# Mutating a minibinder against an actinobacterial integration host factor

The surface this binder covers runs along the target's N-terminal tail and first helix, and takes in a patch contributed by later helices and loops. It mixes small nonpolar side chains with many arginines and lysines. The target is an actinobacterial-type integration host factor from the Terrabacteria group, and the binder is an 81-residue helical miniprotein.

Target sequence: MPAPTMTPEQRQAALDKAREVRSKRSELTKKIQMDVKKPVDVLKHVDDPIVGRMKVKTFINAVPGYGKVKAEKLMDELGIQESRRLQGLGSRQMEGLKNALK

Starting binder: DAREFIRDFVQEFRDLKRLVERQLEDGDADDLADVVRAQVEAQASQYDPEKMRRLLSELENIDFGDEEEFERALRRVFLEQ

In silico complex, binder last:
């Protein structure tokens, strides 16, 4: 069996989808940064791929008061790997994240 | 054979990375991850669906900036049953 390859049409569709996801995630992070959406309320929606596939580091960095150093420290304290996405958090990790970001 | 499949898929990964870098403003590993997952999802019914589902699970936790992590995920799914 040959490896999966994309047709030109499939490649364009995948790129259009990636652009759409980028736009939706950027809009979401801006709402968190502007205190329009609370982080714990966003975490309720990890079943939505826009939220669930967001890197935990990216999510925490959007929270007011969480710069790069503070976000990395929180992730280390909770044992969350740098590449981990919100949907990949275990229940203890998720609870710790929610508690930190209340 | 599984090794040939993996080699070809790693080559497709490289091609997709170039595409993302050329076609998306400030395209990065997260954009690449979305494109690769779309490829796997679109092709899952055409290939071994159980292995493609396992591959999607493996891909949730890798660094898409690291080609070796992608190749290792393929090996875990297609060689190390």
């Amino acid at each position: 069996m040959p490896a999966p390859t994309m047709t030109p049409e499939q490649r364009q569709a995948a790129l259009d989808k990636a652009r759409e996801v980028r736009s939706k995630r950027s809009e979401l992070t801006k709402k968190i940064q502007m205190d329009v959406k609370k982080p714990v309320d966003v975490l309720k929606h990890v079943d939505d791929p826009i939220v669930g596939r967001m890197k935990v580091k990216t999510f925490i960095n959007a929270v007011p008061g969480y710069g790069k150093v503070k976000a990395e420290k929180l992730m280390d304290e909770l044992g969350i790997q740098e590449s981990r996405r919100l949907q990949g958090l275990g229940s203890r990790q998720m609870e710790g994240l929610k508690n930190a970001l209340k | 054979d599984a090794r040939e499949f993996i080699r070809d898929f790693v080559q497709e990964f490289r091609d997709l990375k170039r595409l993302v870098e050329r076609q998306l403003e400030d395209g990065d590993a997260d954009d690449l991850a979305d494109v690769v997952r779309a490829q796997v999802e679109a092709q899952a019914s055409q290939y071994d669906p159980e292995k493609m589902r396992r591959l999607l699970s493996e891909l949730e936790n890798i660094d898409f900036g690291d080609e070796e992590e992608f190749e290792r995920a393929l090996r875990r799914v297609f060689l190390e049953q």

All structures and binding effects described here are computed, and none has been measured. Each step mutates the parent sequence, meaning the best design so far, and only improvements are carried forward. Mutations always refer to the binder.

## Step 1: F9Y/E12I/Q39I

Phe9 and Glu12 lie in the binder's first helix and Gln39 in its second. The starting design cannot be placed reliably on the target, so they have no assignable contacts.

Predicted binding after F9Y/E12I/Q39I is much stronger, and this becomes the parent sequence. Tyr9 rests on target Pro4, Ile12 on Pro4, Thr5 and Met6, and Ile39 on Met6, Gln10 and Ala14. Replacing two polar side chains with isoleucine plausibly gives target Met6 a hydrophobic seat, though the three mutations share the credit.

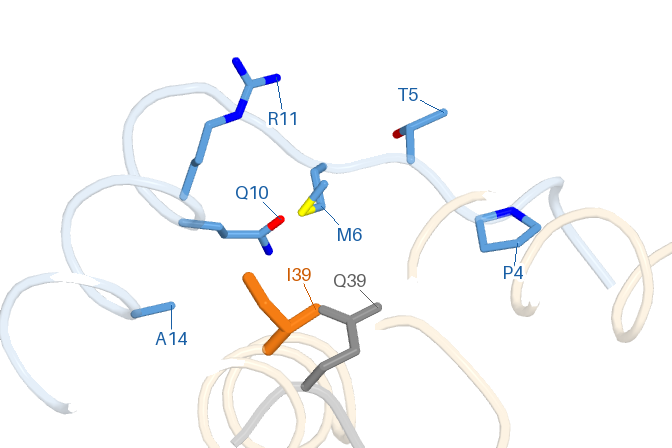
Q39I near target Met6, Gln10 and Ala14, with the old side chain gray, the new one orange and target residues blue. Only one of the repeated predictions is pictured each time, with dashes for its possible hydrogen bonds; a bond that most other predictions lack is treated as absent in the text.

## Step 2: V35W/Y47M

Val35, in helix 2, sits against target Ala14. Tyr47, in the following loop, touches target Pro2 and Pro4 and hydrogen-bonds to the backbone of Ala3 and Thr5.

Modelled engagement of the target by the V35W/Y47M variant falls sharply, and no reliable pose remains. Tryptophan may be too large for the space over Ala14, and methionine cannot replace the tyrosine hydroxyl.

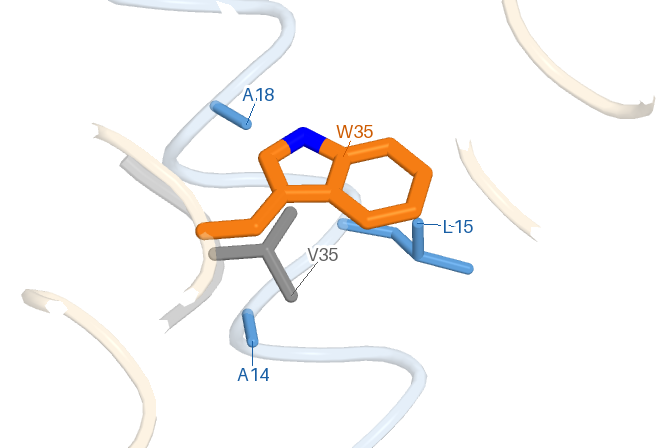
V35W beside target Ala14, Leu15 and Ala18.

## Step 3: N61A

Asn61, in the loop after helix 3, has no persistent contact with the target at this stage.

The N61A change is predicted to be about neutral for binding. Alanine makes no lasting contact either, so little appears to be lost or gained, and Asn61 stays.

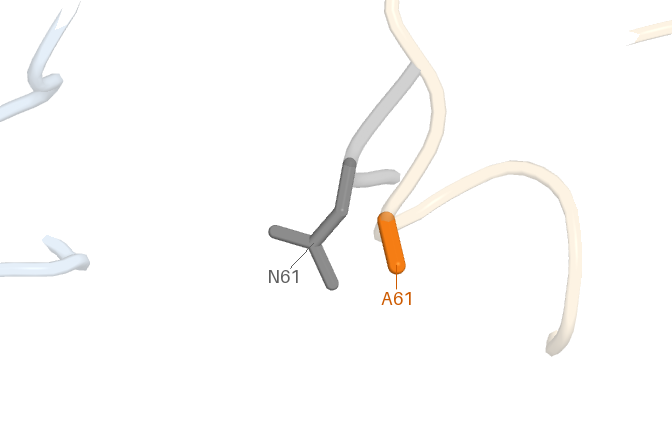
N61A, with no target residue close enough to draw.

## Step 4: D30N/A42V/Q43L

All three sites are in helix 2. Asp30 forms a salt bridge with target Arg85, Ala42 grazes Gln10, and Gln43 hydrogen-bonds to Gln10 and the Thr5 backbone.

Relative to the parent sequence, D30N/A42V/Q43L is predicted to strongly disfavor complex formation. The binder no longer settles in a definite position. Losing the charge at 30 and the amide at 43 are both plausible causes, and the effect of valine is hidden among them.

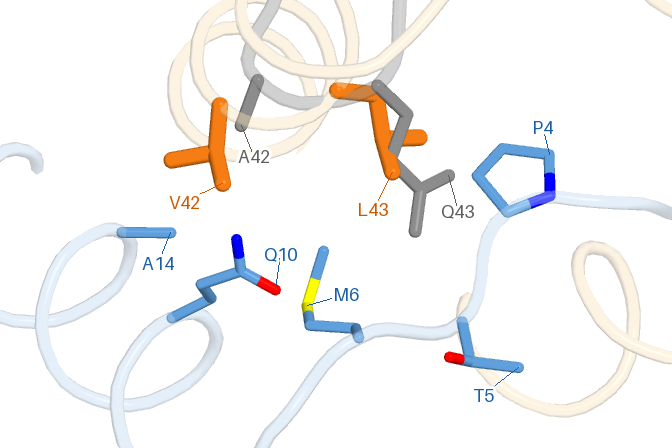
Q43L and A42V near target Thr5, Met6 and Gln10.

## Step 5: A42I

Here Ala42, whose methyl group only just reaches target Gln10, changes alone.

With A42I installed, the design is expected to be a better binder, and it becomes the parent sequence. Ile42 lies against Gln10, probably covering the aliphatic part of that side chain more fully. Helix 1 also adjusts its hold on the tail, with binder Phe5 moving from target Met1 and Pro4 to Ala3.

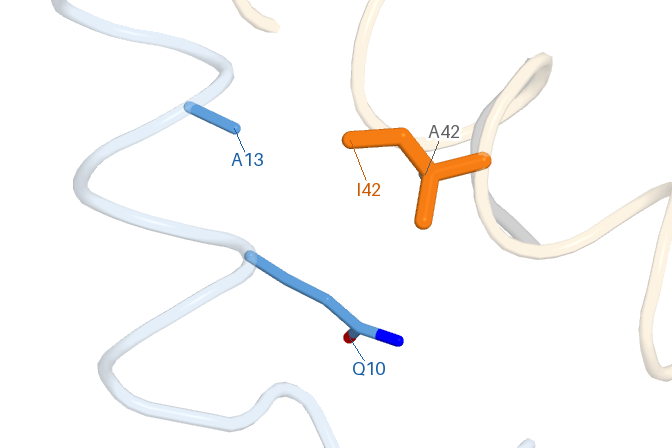
A42I beside target Gln10 and Ala13.

## Step 6: Y9F/D15L/V35W

In helix 1, Tyr9 now contacts target Ala3 and Asp15 brushes Met6. Val35 still rests on Ala14.

Once Y9F/D15L/V35W is introduced, the design becomes a far weaker binder in the prediction, with no dependable pose. Both variants carrying Trp35 have now lost their pose, which suggests crowding at Ala14, although other mutations accompany it each time.

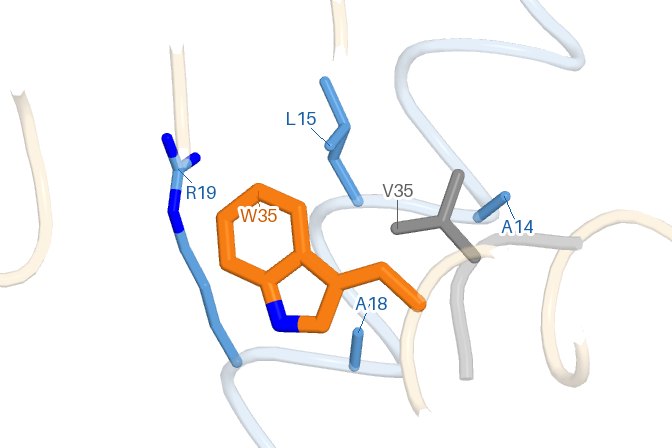
V35W with target Ala14, Leu15, Ala18 and Arg19.

## Step 7: E25P/R37F

Glu25, in the loop between helices 1 and 2, hydrogen-bonds through its backbone to target Arg22. Arg37, in helix 2, lies against target Arg53, bringing two positive charges together.

Computed binding after E25P/R37F is stronger, and both mutations join the parent sequence. Pro25 keeps the backbone bond and may stiffen the loop, while Phe37 keeps the contact with Arg53 without the repulsion. Binder Asp30 and Asp34 gain salt bridges to target Lys55 and Arg25, respectively, though Glu60 loses one to Arg53. Either mutation could be responsible for the gain.

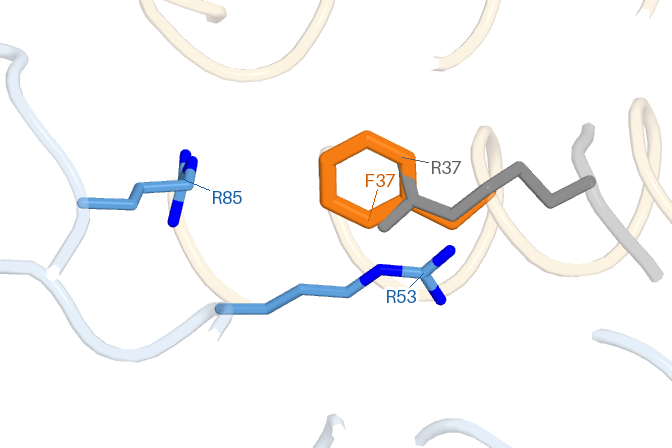
R37F near target Arg53 and Arg85.

## Step 8: D1S/A2D/E60S

Asp1 and Ala2, at the binder's N-terminus, have no stable partners. Glu60, in helix 3, touches and hydrogen-bonds to target Gln87, and its backbone bonds to Arg85.

Predicted engagement by the D1S/A2D/E60S variant is essentially unchanged, so the parent sequence stands. Ser60 still touches Gln87 but loses the hydrogen bonds. Ser1 makes a backbone hydrogen bond with target Met1, which Asp2 also skims. Either these changes offset one another or none matters much.

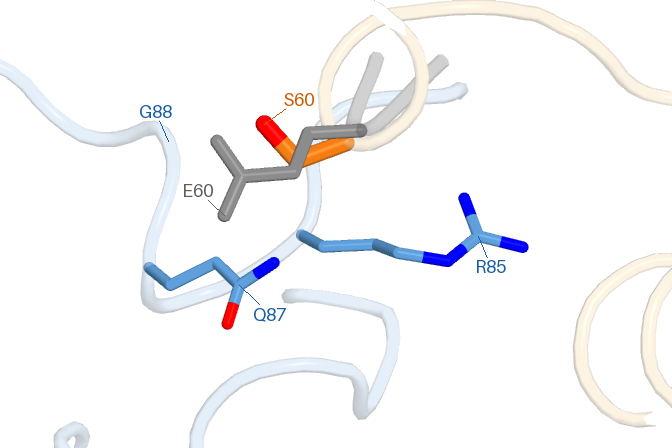
E60S with target Arg85, Gln87 and Gly88.

## Step 9: D1S

Asp1, which holds no steady contact with the target, is now mutated by itself.

The D1S change is computed to be roughly neutral for binding and is not kept. This time Ser1 finds no lasting partner, and contacts along the target's tail merely reshuffle. The bond to Met1 in the previous step therefore looks incidental.

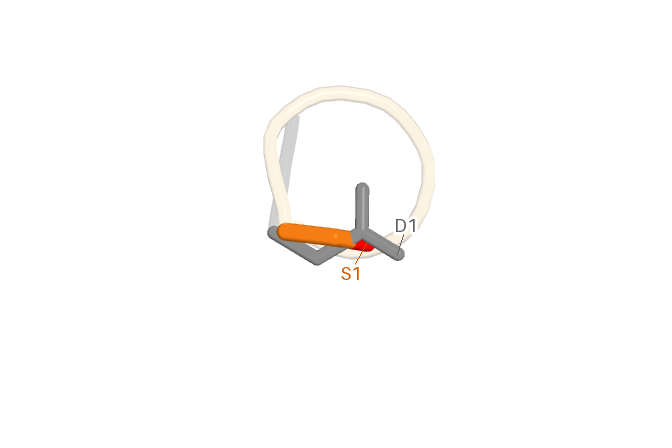
D1S, with no target residue within drawing range.

## Step 10: I62V

Ile62, in the loop after helix 3, makes glancing contact with target Ser83 and Arg85.

Compared with the parent sequence, I62V disfavors complex formation in the model. Val62 makes a backbone hydrogen bond to Arg85, and some distant contacts with the tail shift. These changes do not explain the decline.

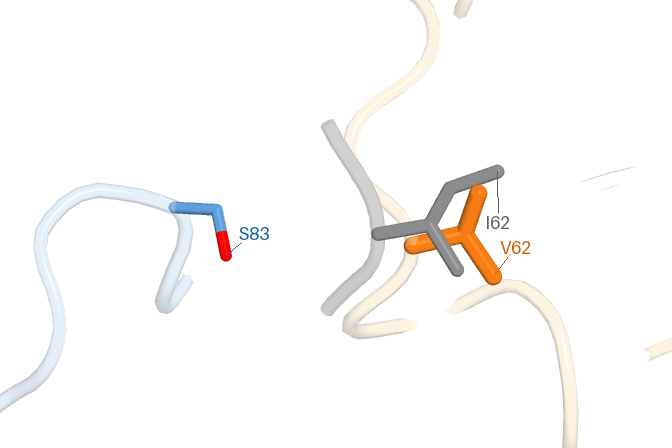
I62V next to target Ser83.

## Step 11: F37W/A38M/Q43L

Along helix 2, Phe37 leans on target Arg53 and Ala38 fits against Ala14 and Lys17. Gln43 touches Pro4 and hydrogen-bonds to Gln10.

With F37W/A38M/Q43L in place, the design is predicted to be a much poorer binder and has no trustworthy pose. Methionine may hold the two helices apart where alanine lets them approach, and leucine cannot make the bond to Gln10. The larger ring at 37 cannot be judged separately.

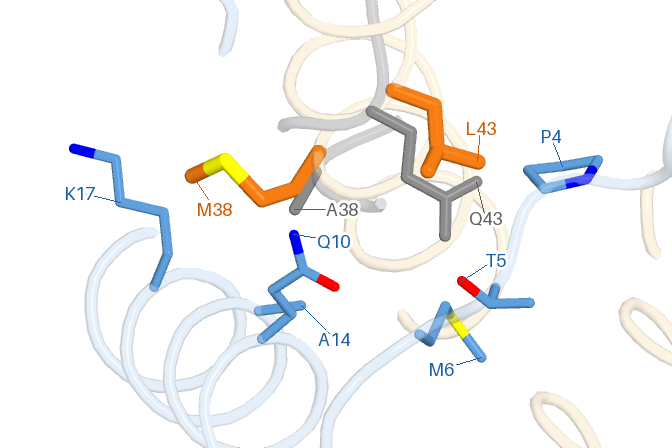
A38M and Q43L near target Pro4, Gln10, Ala14 and Lys17.

## Step 12: F5A/E60S

Phe5, in helix 1, covers target Ala3 and Pro4, while Glu60 bonds to Arg85 and Gln87.

Once F5A/E60S is introduced, the design becomes a weaker binder by prediction. Ala5 scarcely reaches Ala3, Ser60 only brushes its partners, and binder Asn61 loses a hydrogen bond it had by now formed with target Arg84. Since E60S was tolerated in step 8, the missing ring is the likelier cause, though the accompanying mutations differ.

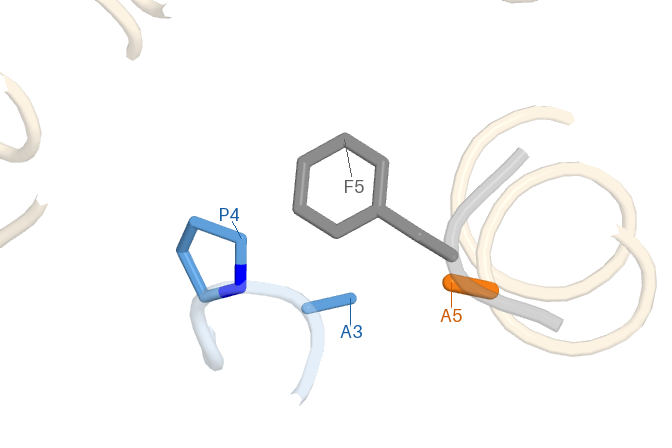
F5A beside target Ala3 and Pro4.

## Step 13: L16R/I42L/L56S

Leu16, in helix 1, contacts target Met6, and Ile42 contacts Gln10. Leu56, in helix 3, is at the edge of contact with Arg53.

Binding after L16R/I42L/L56S is predicted to be far weaker, with no well-defined complex. Arginine puts a charge into the hydrophobic group around Met6, and serine may weaken the binder's own core. Those possibilities obscure whether leucine could serve at 42.

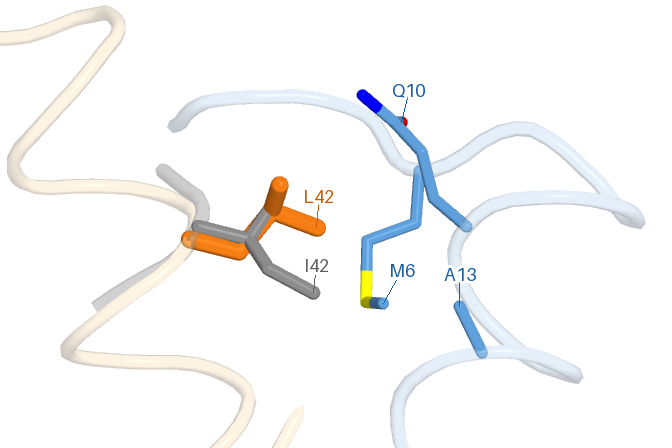
I42L near target Met6, Gln10 and Ala13.

## Step 14: L16F/D30Y/I39F

Leu16 and Ile39 both touch target Met6, with Ile39 also reaching Gln10 and Ala14. Asp30 pairs with target Lys55.

Engagement by the L16F/D30Y/I39F variant drops steeply in the calculation. Phe16 extends to Arg11 and Ala14, but Phe39 retains only Met6, and binder Gln43 loses Pro4 and Gln10. Tyr30 trades the salt bridge for packing and a hydrogen bond to the Lys55 backbone. The phenylalanines may overfill the site around Met6, and the lost charge may add to the cost.

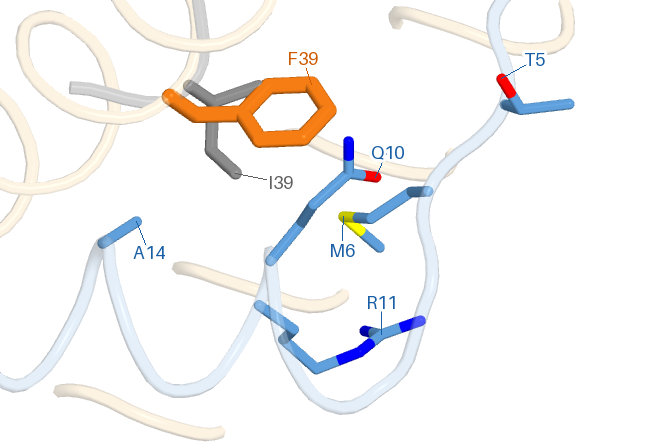
I39F among target Met6, Gln10, Arg11 and Ala14.

## Step 15: E41R/Q43R

Glu41, in helix 2, forms a salt bridge with target Arg53. Gln43 contacts Pro4 and Gln10.

The E41R/Q43R change is predicted to hurt binding greatly. Arg43 still hydrogen-bonds to Gln10 and adds the Thr5 backbone, but Arg41 faces Arg53 with a like charge. Repulsion is the natural reading, particularly with two arginines added against a basic surface.

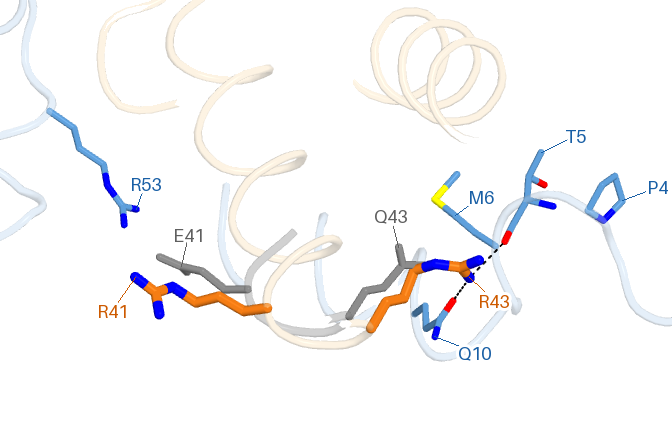
Q43R and E41R with target Pro4, Thr5, Gln10 and Arg53.

## Step 16: F37Y/I39P/Q43D

Phe37 lies against target Arg53, Ile39 spans Met6, Gln10 and Ala14, and Gln43 meets Pro4 and Gln10.

Relative to the parent sequence, F37Y/I39P/Q43D is expected to disfavor the complex heavily. Tyr37 keeps Arg53, but Pro39 holds only Met6 and the shorter Asp43 has no regular partner. Binder Gln23 and Pro25 also lose their backbone bonds to the target. A proline in mid-helix probably distorts helix 2.

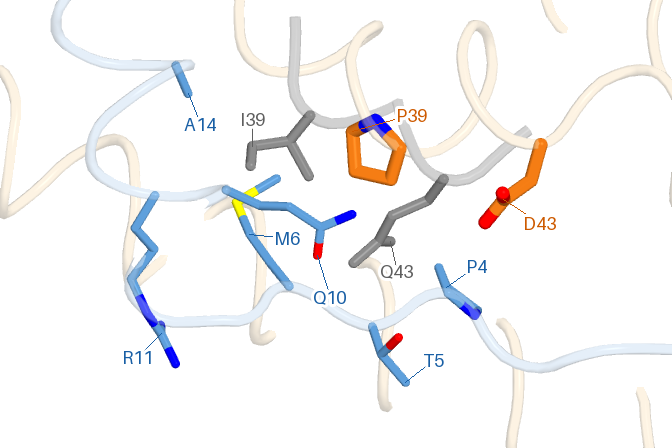
I39P and Q43D near target Pro4, Met6, Gln10 and Ala14.

## Step 17: L24D

Leu24, in the loop after helix 1, nestles against target Leu15 and Arg19.

With L24D installed, the design is modelled as an inferior binder. Asp24 makes no sustained contact, and neighboring Gln23 loses target Leu15. No salt bridge to Arg19 appears, so this site seems to need nonpolar surface more than a complementary charge.

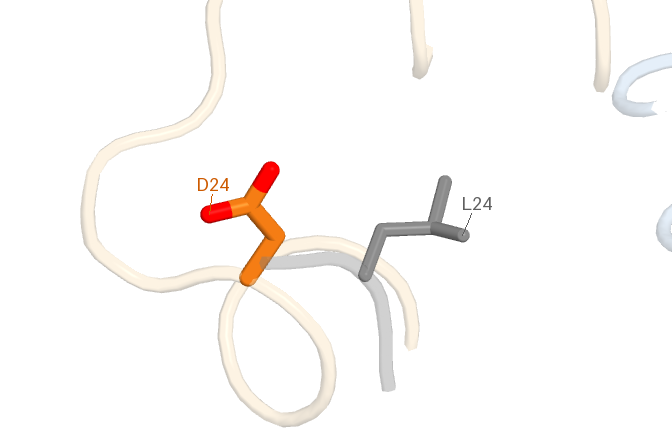
L24D, with the old binder laid onto the new pose and no target residue close enough to draw.

## Step 18: D26E/A38V/I62W

The loop residues Asp26 and Ile62 lightly touch the target, the former at Arg22 and the latter at Ser83 and Arg85. Ala38 sits against Ala14 and Lys17.

Once D26E/A38V/I62W is introduced, predicted binding is much weaker. Glu26 and Trp62 make backbone hydrogen bonds to Arg22 and Arg85, respectively, and Val38 keeps alanine's partners. However, binder Asp34 loses target Ala18 and Val21, and Gln43 loses its bond to Gln10. Valine may wedge the helices apart, although the substitution at 62 could also contribute.

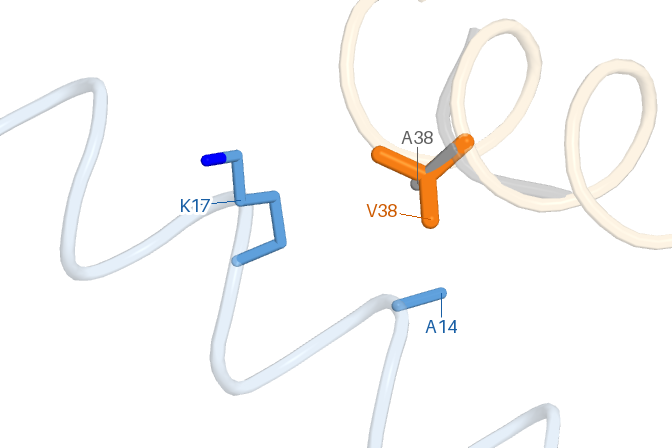
A38V against target Ala14 and Lys17.

## What the predictions favor on this target

The best design is the parent sequence from step 7, carrying F9Y/E12I/E25P/R37F/Q39I/A42I. It is predicted to bind far better than the start, with a confidently modelled interface.

Final binder: DAREFIRDYVQIFRDLKRLVERQLPDGDADDLADVVFAIVEIQASQYDPEKMRRLLSELENIDFGDEEEFERALRRVFLEQ

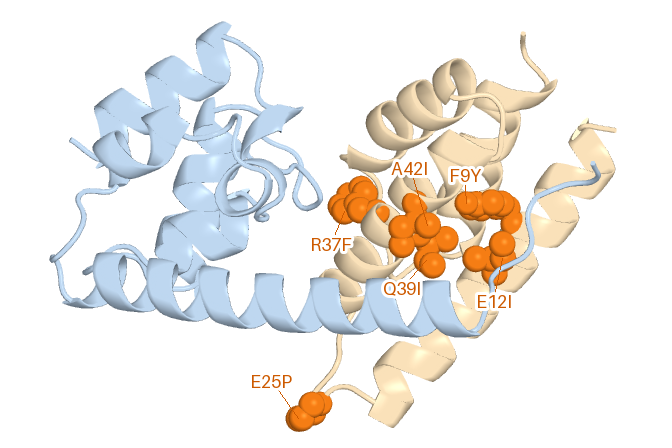
The final complex, with the target pale blue, the binder pale orange and side chains that differ from the start shown as orange spheres.

The predictions favor a closely fitted hydrophobic face against the target's tail and first helix. Binder Ile12, Leu16 and Ile39 gather around target Met6, Phe5 and Tyr47 cover Pro4, and Leu19 and Leu24 meet Leu15. Small side chains, Val35 and Ala38, suit the close approach to target Ala14. At target Gln10, isoleucine at 42 outperforms alanine, and Gln43 supplies a hydrogen bond. Every variant replacing Gln43 fares much worse, though always with other mutations present.

Around that face, the models favor acidic partners for the target's basic residues: binder Asp30 for Lys55, Asp31 for Arg22, Asp34 for Arg25 and Glu41 for Arg53, with an uncharged ring at 37 beside Arg53. Binder Glu60 and Asn61 hydrogen-bond to the target's Ser83 to Gln87 stretch, although their side chains appear more replaceable.

The single mutations argue against aspartate at 24 and valine at 62. The combined mutations suggest, less certainly, avoiding extra bulk at 35, 38 and 39, proline within helix 2, loss of the ring at 5, and positive charge near target Met6 or Arg53.